Engineer: Which surface of the target does the binder cover? The target is an HMA domain-containing protein from Phytohabitans suffuscus: MPAAFSLTVAGMTTAFTAMDVVSIVENLPGVHRAQASVPAGRVVVDADPAGIDPHTLAAVLTTAGYPSLLEQP

The starting binder is a nanobody: QVQLVESGGGLVQAGGSLRLSCAASGFASSDNDFAWYRQAPGKEREWVAAIIYIGGETRYADSVKGRFTISRDNAKNTVYLQMNSLKPEDTAVYYCNVHEVSPEGTYTGYWGQGTQVTVSA

Folding the sequences together gives this model.
């Protein structure tokens, strides 16, 4: 079942970094959509948790230069 | 309905030039930021260049600086990638990526189908 995951994303402070973050996440298997908010420093990811571990989202972004944490409900 | 139409790919000899186009339509807002990505066989998709609507600021990957130029025609909502001094390592499928930006600063992305660029030695 698809679910929404929210991440706090550091370093996503410009149009360029927001586009990059969305593009990185959307290329991961199991991810359907992502939306980034620059004012909030947040990315909401629509993904199938059977296809991707949500902690992988944070790890991939952190490795790409955007320190990230999966937000808890 | 959001539509992205890429064109301008093809076969070119090393040292040659190509111009890619990405025409976007169906967005509710004119605040659309564009990027080009490319993916060579067996490699991960990599960012190439971007241009933002507000202020027209551009950025480039180090591997293409000085050779590629991104530009846009706001009236046509079309973005161009002028590729000069092409090298065989530029061979890839080039993807247009467009982000609609809400007044609150939320980015929602859309991808084109890609256009093949092949640079022969």
């Amino acid at each position: 079942m698809p679910a929404a995951f929210s991440l706090t994303v550091a370093g996503m402070t410009t149009a360029f970094t927001a586009m990059d973050v969305v593009s990185i996440v959307e290329n991961l298997p199991g991810v359907h959509r992502a939306q980034a908010s620059v004012p909030a420093g947040r990315v909401v990811v629509d993904a199938d948790p059977a296809g991707i571990d949500p902690h992988t989202l944070a790890a991939v972004l952190t490795t790409a230069g955007y320190p990230s944490l999966l937000e808890q409900p | 309905q959001v539509q992205l139409v890429e064109s301008g790919g093809g076969l070119v000899q090393a040292g040659g030039s190509l111009r890619l186009s990405c025409a976007a339509s169906g967005f509710a807002s004119s605040d659309n930021d564009f990027a080009w990505y490319r993916q060579a066989p067996g490699k991960e998709r990599e960012w190439v260049a971007a241009i933002i609507y507000i202020g027209g600021e551009t950025r480039y990957a180090d591997s293409v600086k000085g050779r590629f130029t991104i530009s846009r025609d706001n009236a046509k909502n079309t973005v161009y990638l002028q590729m000069n001094s092409l090298k065989p390592e530029d061979t890839a499928v080039y993807y247009c990526n467009v982000h609609e930006v809400s007044p609150e600063g939320t980015y929602t992305g859309y991808w084109g189908q890609g256009t093949q660029v092949t640079v022969s030695a």

Analyst: It covers a helix, running from target Ala15 to Asn27, and the neighboring strand and loop, from Arg33 to Pro39. Numbering is sequential along each chain, with no antibody scheme. All structures and outcomes here are computed by a model, not measured.

Engineer: The first candidate is Phe34Tyr/Glu57Arg/Thr106Ile. In the binder, CDR1's Phe34 grazes target Met19, CDR2's Glu57 lies against target Phe16, and CDR3's Thr106 meets target Gln35. How does it fare?

Analyst: It ranks worse than the start. The model finds no reliable pose, and no single mutation can be blamed.

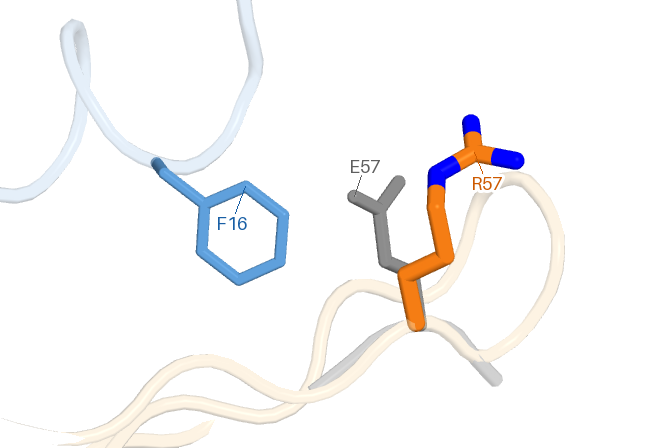
Glu57Arg near target Phe16, laid onto the earlier pose, with the old side chain gray, the new one orange and target residues blue. Throughout, dashed lines are the polar contacts of just the one model drawn; some don't hold up in repeat predictions, and the text doesn't count them.

Engineer: What about Ile52Thr/Glu57Arg/Pro103Glu? Ile52 in CDR2 touches target Ala15 and Phe16, Glu57 touches Phe16, and Pro103 in CDR3 has no steady partner.

Analyst: This also ranks worse, with its placement uncertain. Both candidates share Glu57Arg, which makes that charge reversal a suspect, though neither isolates it.

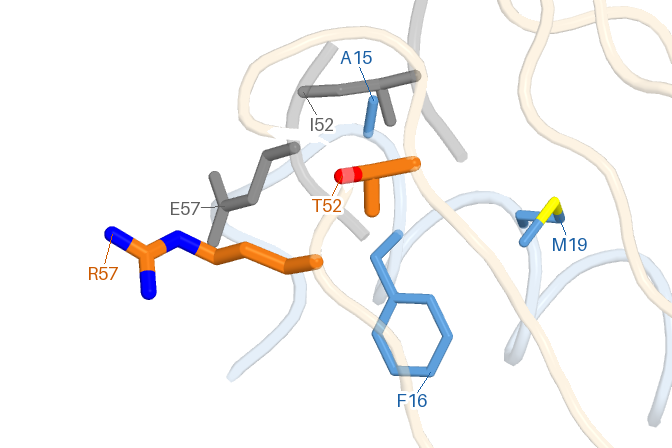
Ile52Thr and Glu57Arg with target Ala15, Phe16 and Met19.

Engineer: And His99Phe? This CDR3 histidine rests on target Met19 and Val22.

Analyst: It ranks far better and becomes the current lead. Phenylalanine keeps the same partners. Both are hydrophobic, so a nonpolar ring probably suits them better than histidine, whose nitrogens need polar partners when buried.

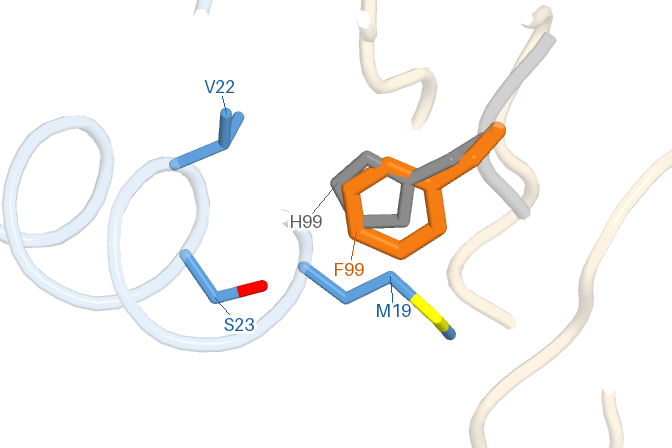
His99Phe with target Met19, Val22 and Ser23.

Engineer: What does Ile52Thr do alone? In the current lead, Ile52 touches target Phe16.

Analyst: It is expected to help, and it is carried forward. Threonine still meets Phe16, so the contacts don't explain the gain. The smaller side chain may fit more easily beside the ring.

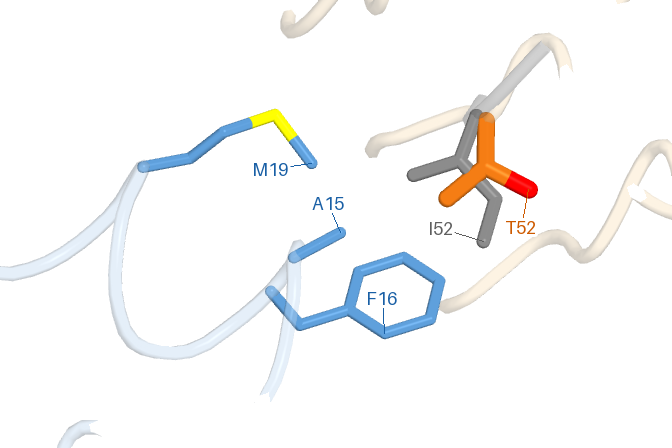
Ile52Thr with target Ala15, Phe16 and Met19.

Engineer: Next is Ser30Asn/Ser102Asp/Thr108Arg. The serines, in CDR1 and CDR3, make no lasting contact, while CDR3's Thr108 touches and hydrogen-bonds to target Gln35.

Analyst: The trio ranks better, so all three join the current lead. Asn30 and Asp102 stay clear of the target. Arg108 loses the hydrogen bond but lies along target Gln35 and Arg33. That added packing may offset having two positive charges close together, but the credit belongs to the set.

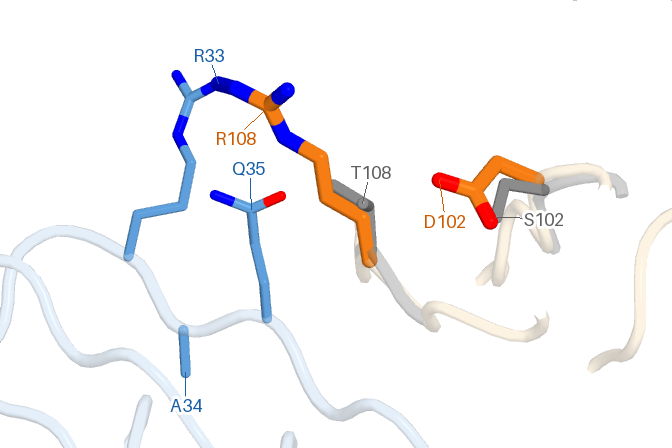
Thr108Arg and Ser102Asp with target Arg33, Ala34 and Gln35.

Engineer: How about Tyr107Leu? This CDR3 tyrosine sits against target Ala15, Ala18 and Val38, and its backbone hydrogen-bonds to that of target Ala36.

Analyst: It ranks far worse, with no dependable pose. Leucine could make the same backbone bond, so the likelier problem is losing the broad ring that spans the gap between the target's helix and loop.

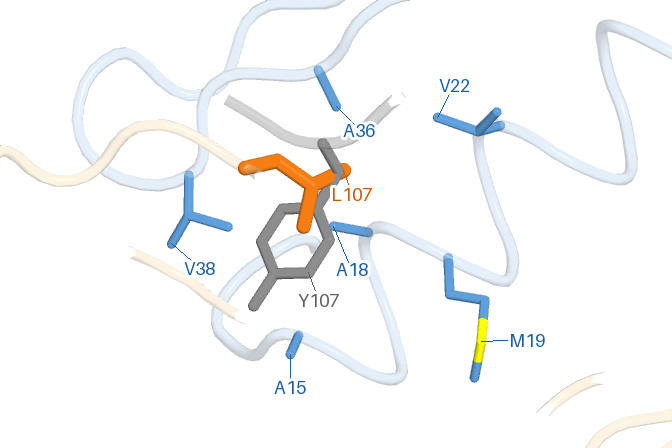
Tyr107Leu with target Ala15, Ala18, Met19, Val22, Ala36 and Val38.

Engineer: What happens with Phe99Trp, where the ring meets target Met19 and Val22?

Analyst: It is expected to hurt a great deal. Tryptophan keeps both partners, but binder Asn97 loses its hydrogen bond to target Ser23, and framework Trp111 stops touching that serine. The larger ring seems to push its neighbors off the helix.

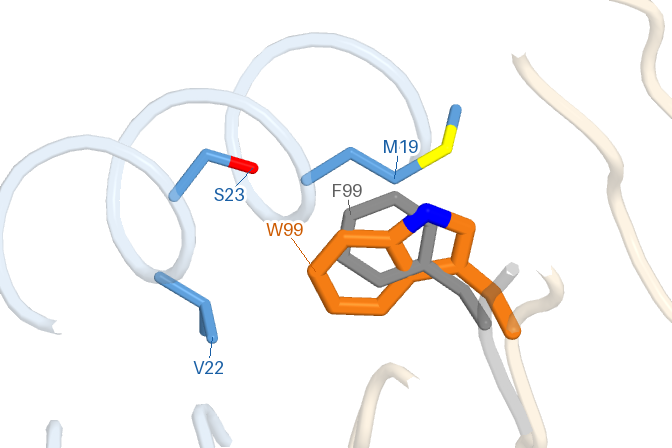
Phe99Trp with target Met19, Val22 and Ser23.

Engineer: And Arg59Asp/Phe99Trp/Gly109Leu? CDR2's Arg59 leans on target Phe16, Phe99 covers target Met19 and Val22, and CDR3's Gly109 brushes target Val22 and Glu26.

Analyst: Far worse than the current lead, and the binder finds no clear position. Phe99Trp hurts by itself, so the other two cannot be judged.

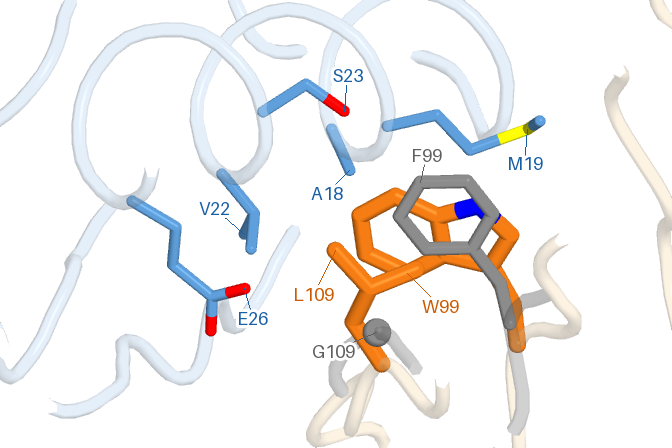
Phe99Trp and Gly109Leu with target Ala18, Met19, Val22, Ser23 and Glu26.

Engineer: Consider Phe34Glu/Asn97Phe/Phe99Glu. Phe34 grazes target Met19, CDR3's Asn97 hydrogen-bonds to target Ser23, and Phe99 lies on target Met19 and Val22.

Analyst: This ranks far worse, without a trustworthy pose. Putting charge against a hydrophobic patch and removing a hydrogen-bonding side chain are both plausible causes.

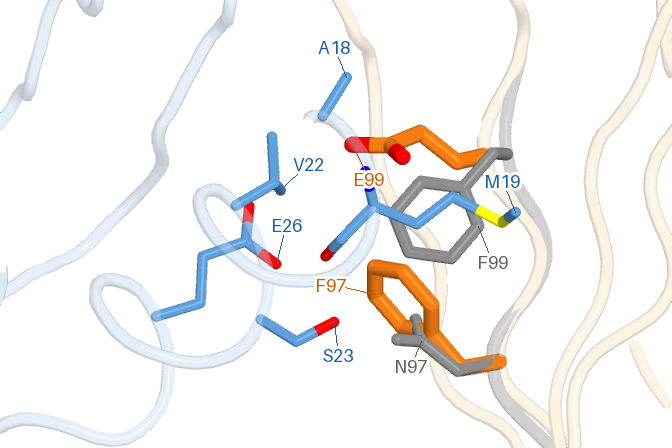
Phe99Glu and Asn97Phe laid onto the earlier pose, with target Ala18, Met19, Val22, Ser23 and Glu26.

Engineer: What of Asp33Glu/Thr106Arg/Tyr107Leu? CDR1's Asp33 touches target Met19, Thr106 touches target Gln35, and Tyr107 meets target Ala15, Ala18, Ala36 and Val38.

Analyst: The combination is expected to hurt badly, and the docking is unresolved. Losing the tyrosine could account for that alone.

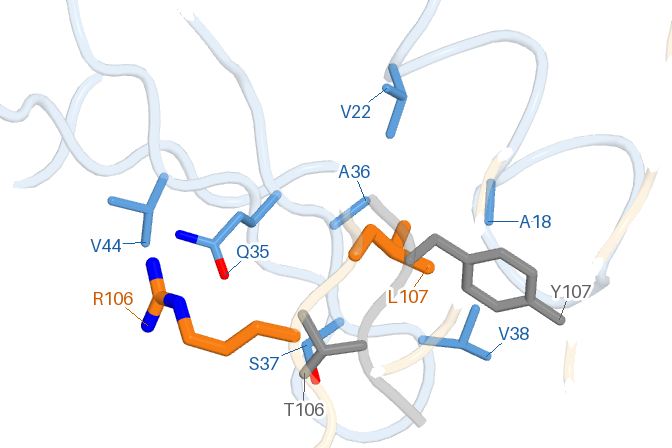
Tyr107Leu and Thr106Arg laid onto the earlier pose, with target Ala18, Val22, Gln35, Ala36, Ser37, Val38 and Val44.

Engineer: And Thr58Ile, at a CDR2 position that only skims target Phe16?

Analyst: It ranks about the same, so the current lead stays. Isoleucine is just as peripheral, which probably explains the indifference. Elsewhere, framework Arg45 reaches target Asn27, and binder Arg108 stops touching target Arg33.

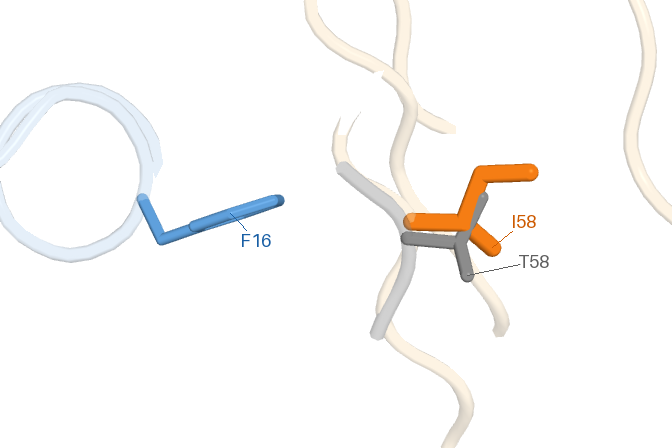
Thr58Ile with target Phe16.

Engineer: How does Asp33Val fare? The binder's aspartate lies against target Met19.

Analyst: It ranks far worse, and no convincing pose emerges. Valine might seem a natural partner for methionine, so that contact doesn't explain the result. Aspartate may help shape CDR1.

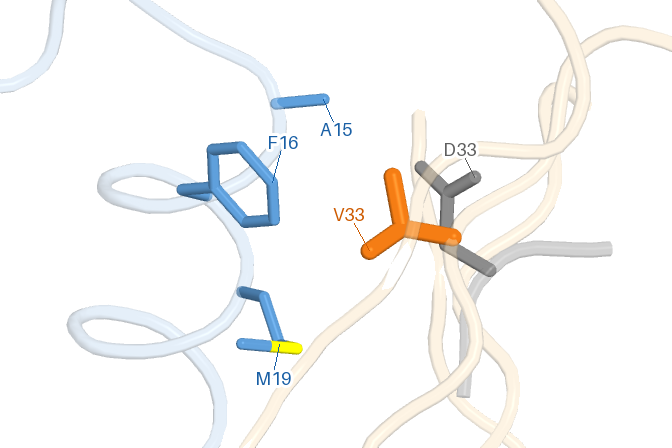
Asp33Val with target Ala15, Phe16 and Met19.

Engineer: Take Phe34Pro/Arg59Trp/Arg108Val. Phe34 skims target Met19, Arg59 touches target Phe16, and Arg108 lies along target Gln35 and the like-charged Arg33.

Analyst: These are expected to hurt greatly, leaving the pose in doubt. Any benefit from removing the charge repulsion is hidden, and the causes cannot be separated.

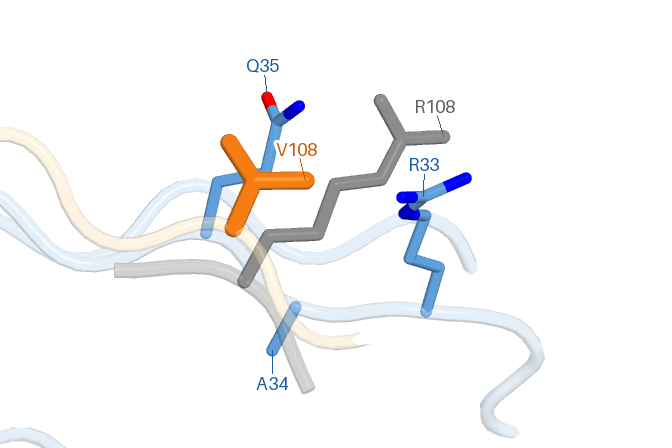
Arg108Val with target Arg33, Ala34 and Gln35.

Engineer: What if Phe99His restores the original residue against target Met19 and Val22?

Analyst: The reversal ranks far worse. Histidine touches the same pair, which supports the inference that the ring's nonpolar character matters beyond simply making contact.

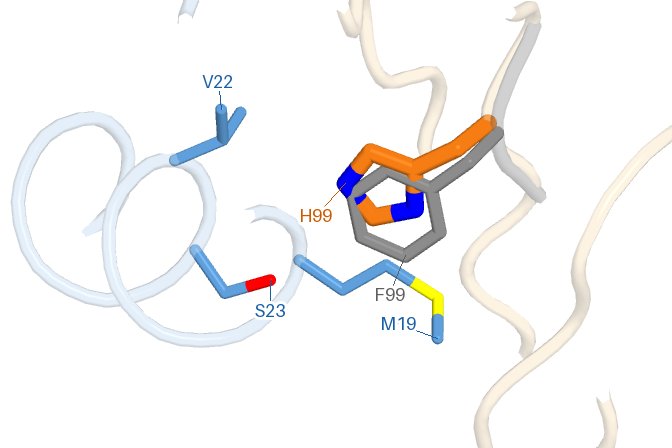
Phe99His with target Met19, Val22 and Ser23.

Engineer: And Thr106Val, where threonine touches target Gln35?

Analyst: The ranking is essentially unchanged, and the mutation is not kept. Valine, similar in shape, touches target Ser37 instead. The threonine hydroxyl appears dispensable.

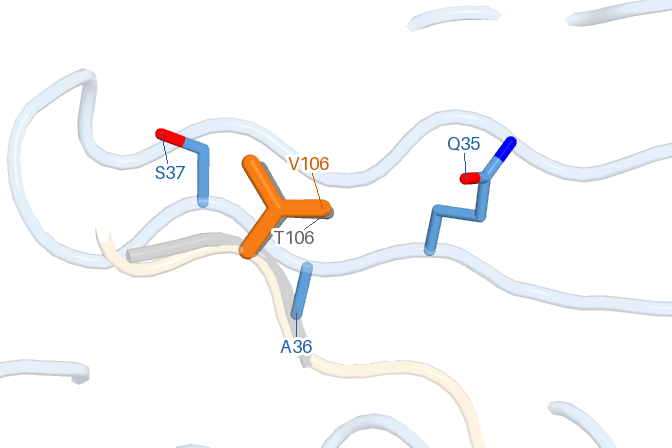
Thr106Val with target Gln35, Ala36 and Ser37.

Engineer: What does Phe34Pro do alone? The phenylalanine hardly reaches target Met19.

Analyst: It ranks far worse, with no settled pose. Such a faint contact is an unlikely cause. This position usually faces the nanobody's core, and proline would remove both the ring and a backbone hydrogen-bond donor, perhaps disturbing the fold.

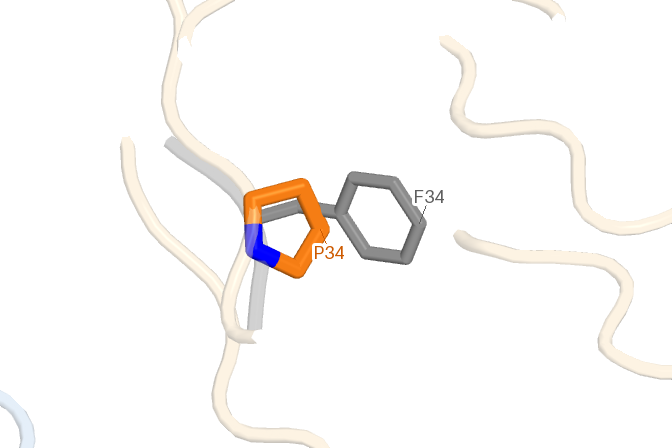
Phe34Pro, with no target residue near enough to draw.

Engineer: How about Tyr53Phe/Phe99His/Arg108Thr? CDR2's Tyr53 has no steady partner, Phe99 meets target Met19 and Val22, and Arg108 meets target Arg33 and Gln35.

Analyst: Together they rank far worse. Phe53 stays clear, His99 keeps its partners, and Thr108 hydrogen-bonds to target Gln35. Binder Tyr110 now touches and hydrogen-bonds to target Arg33, while binder Gly105 loses its backbone bond to target Val38. Phe99His could explain the drop by itself.

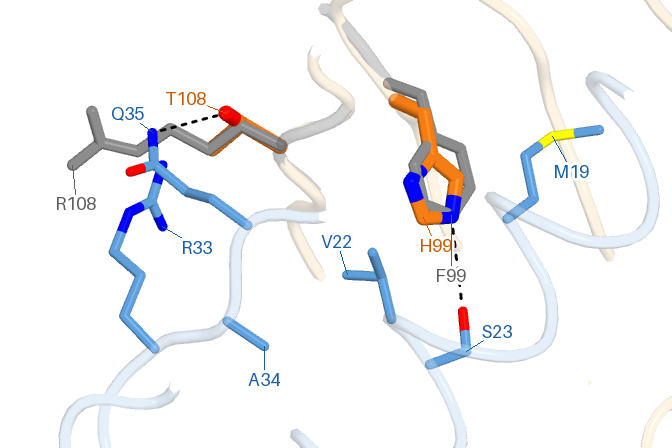
Phe99His and Arg108Thr with target Met19, Val22, Ser23, Arg33, Ala34 and Gln35.

Engineer: And Asp33Gln, at the binder position beside target Met19?

Analyst: It is expected to hurt severely, and the model cannot place the binder reliably. Since polar glutamine and nonpolar valine both fare poorly, aspartate's charge or short polar shape may be what counts.

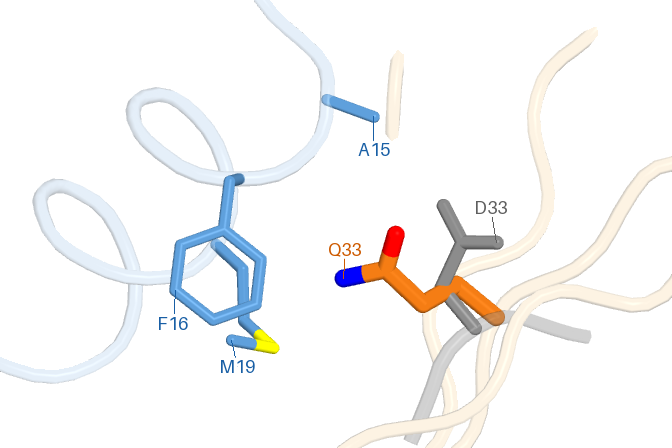
Asp33Gln with target Ala15, Phe16 and Met19.

Engineer: What about Gly105Pro? This CDR3 glycine makes a backbone hydrogen bond with target Val38.

Analyst: It ranks far worse. The bond survives and proline adds packing on target Pro39, while binder Arg45 and Tyr110 reach target Asn27 and Arg33, respectively. These contacts don't explain the loss. Proline may strain a turn that needs glycine's flexibility.

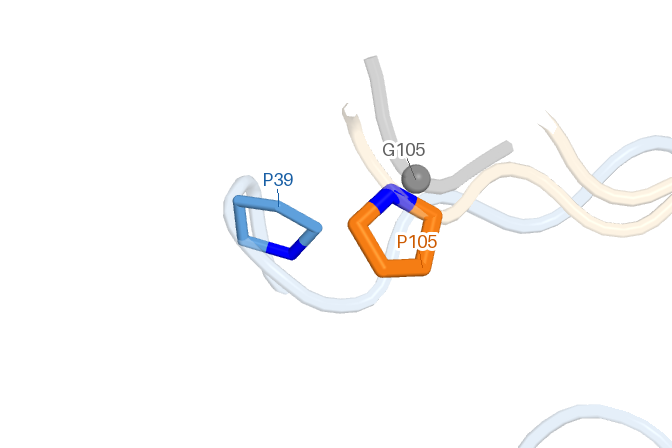
Gly105Pro with target Pro39.

Engineer: Which design comes out best overall?

Analyst: The one carrying Ser30Asn/Ile52Thr/His99Phe/Ser102Asp/Thr108Arg. It ranks far better than the start, and its predicted interface is moderately confident. Its sequence is: QVQLVESGGGLVQAGGSLRLSCAASGFASNDNDFAWYRQAPGKEREWVAAITYIGGETRYADSVKGRFTISRDNAKNTVYLQMNSLKPEDTAVYYCNVFEVDPEGTYRGYWGQGTQVTVSA

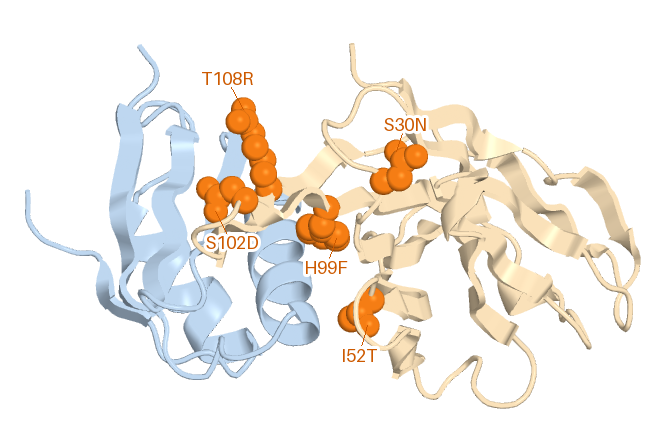
The final complex, with the target pale blue, the binder pale orange and side chains that differ from the start as orange spheres.

Engineer: So what does this target want from a binder?

Analyst: The predictions favor phenylalanine at binder position 99, against target Met19 and Val22, over either the more polar histidine or the bulkier tryptophan. They favor Tyr107's ring against target Ala15, Ala18 and Val38, with backbone bonds from Tyr107 and Gly105 to target Ala36 and Val38. Beside target Phe16, binder position 52 does better with threonine than isoleucine.

The modelled interface also uses hydrogen bonds from binder Tyr37 and Asn97 to target Ser23, and from binder Trp111 to target Glu26, though no mutation isolates them. Arg108 is favored only as part of a set, while binder positions 58 and 106 tolerate the nonpolar swaps tried. In the binder, the predictions argue against replacing Asp33, trading Tyr107 for leucine, or putting proline at 34 or 105.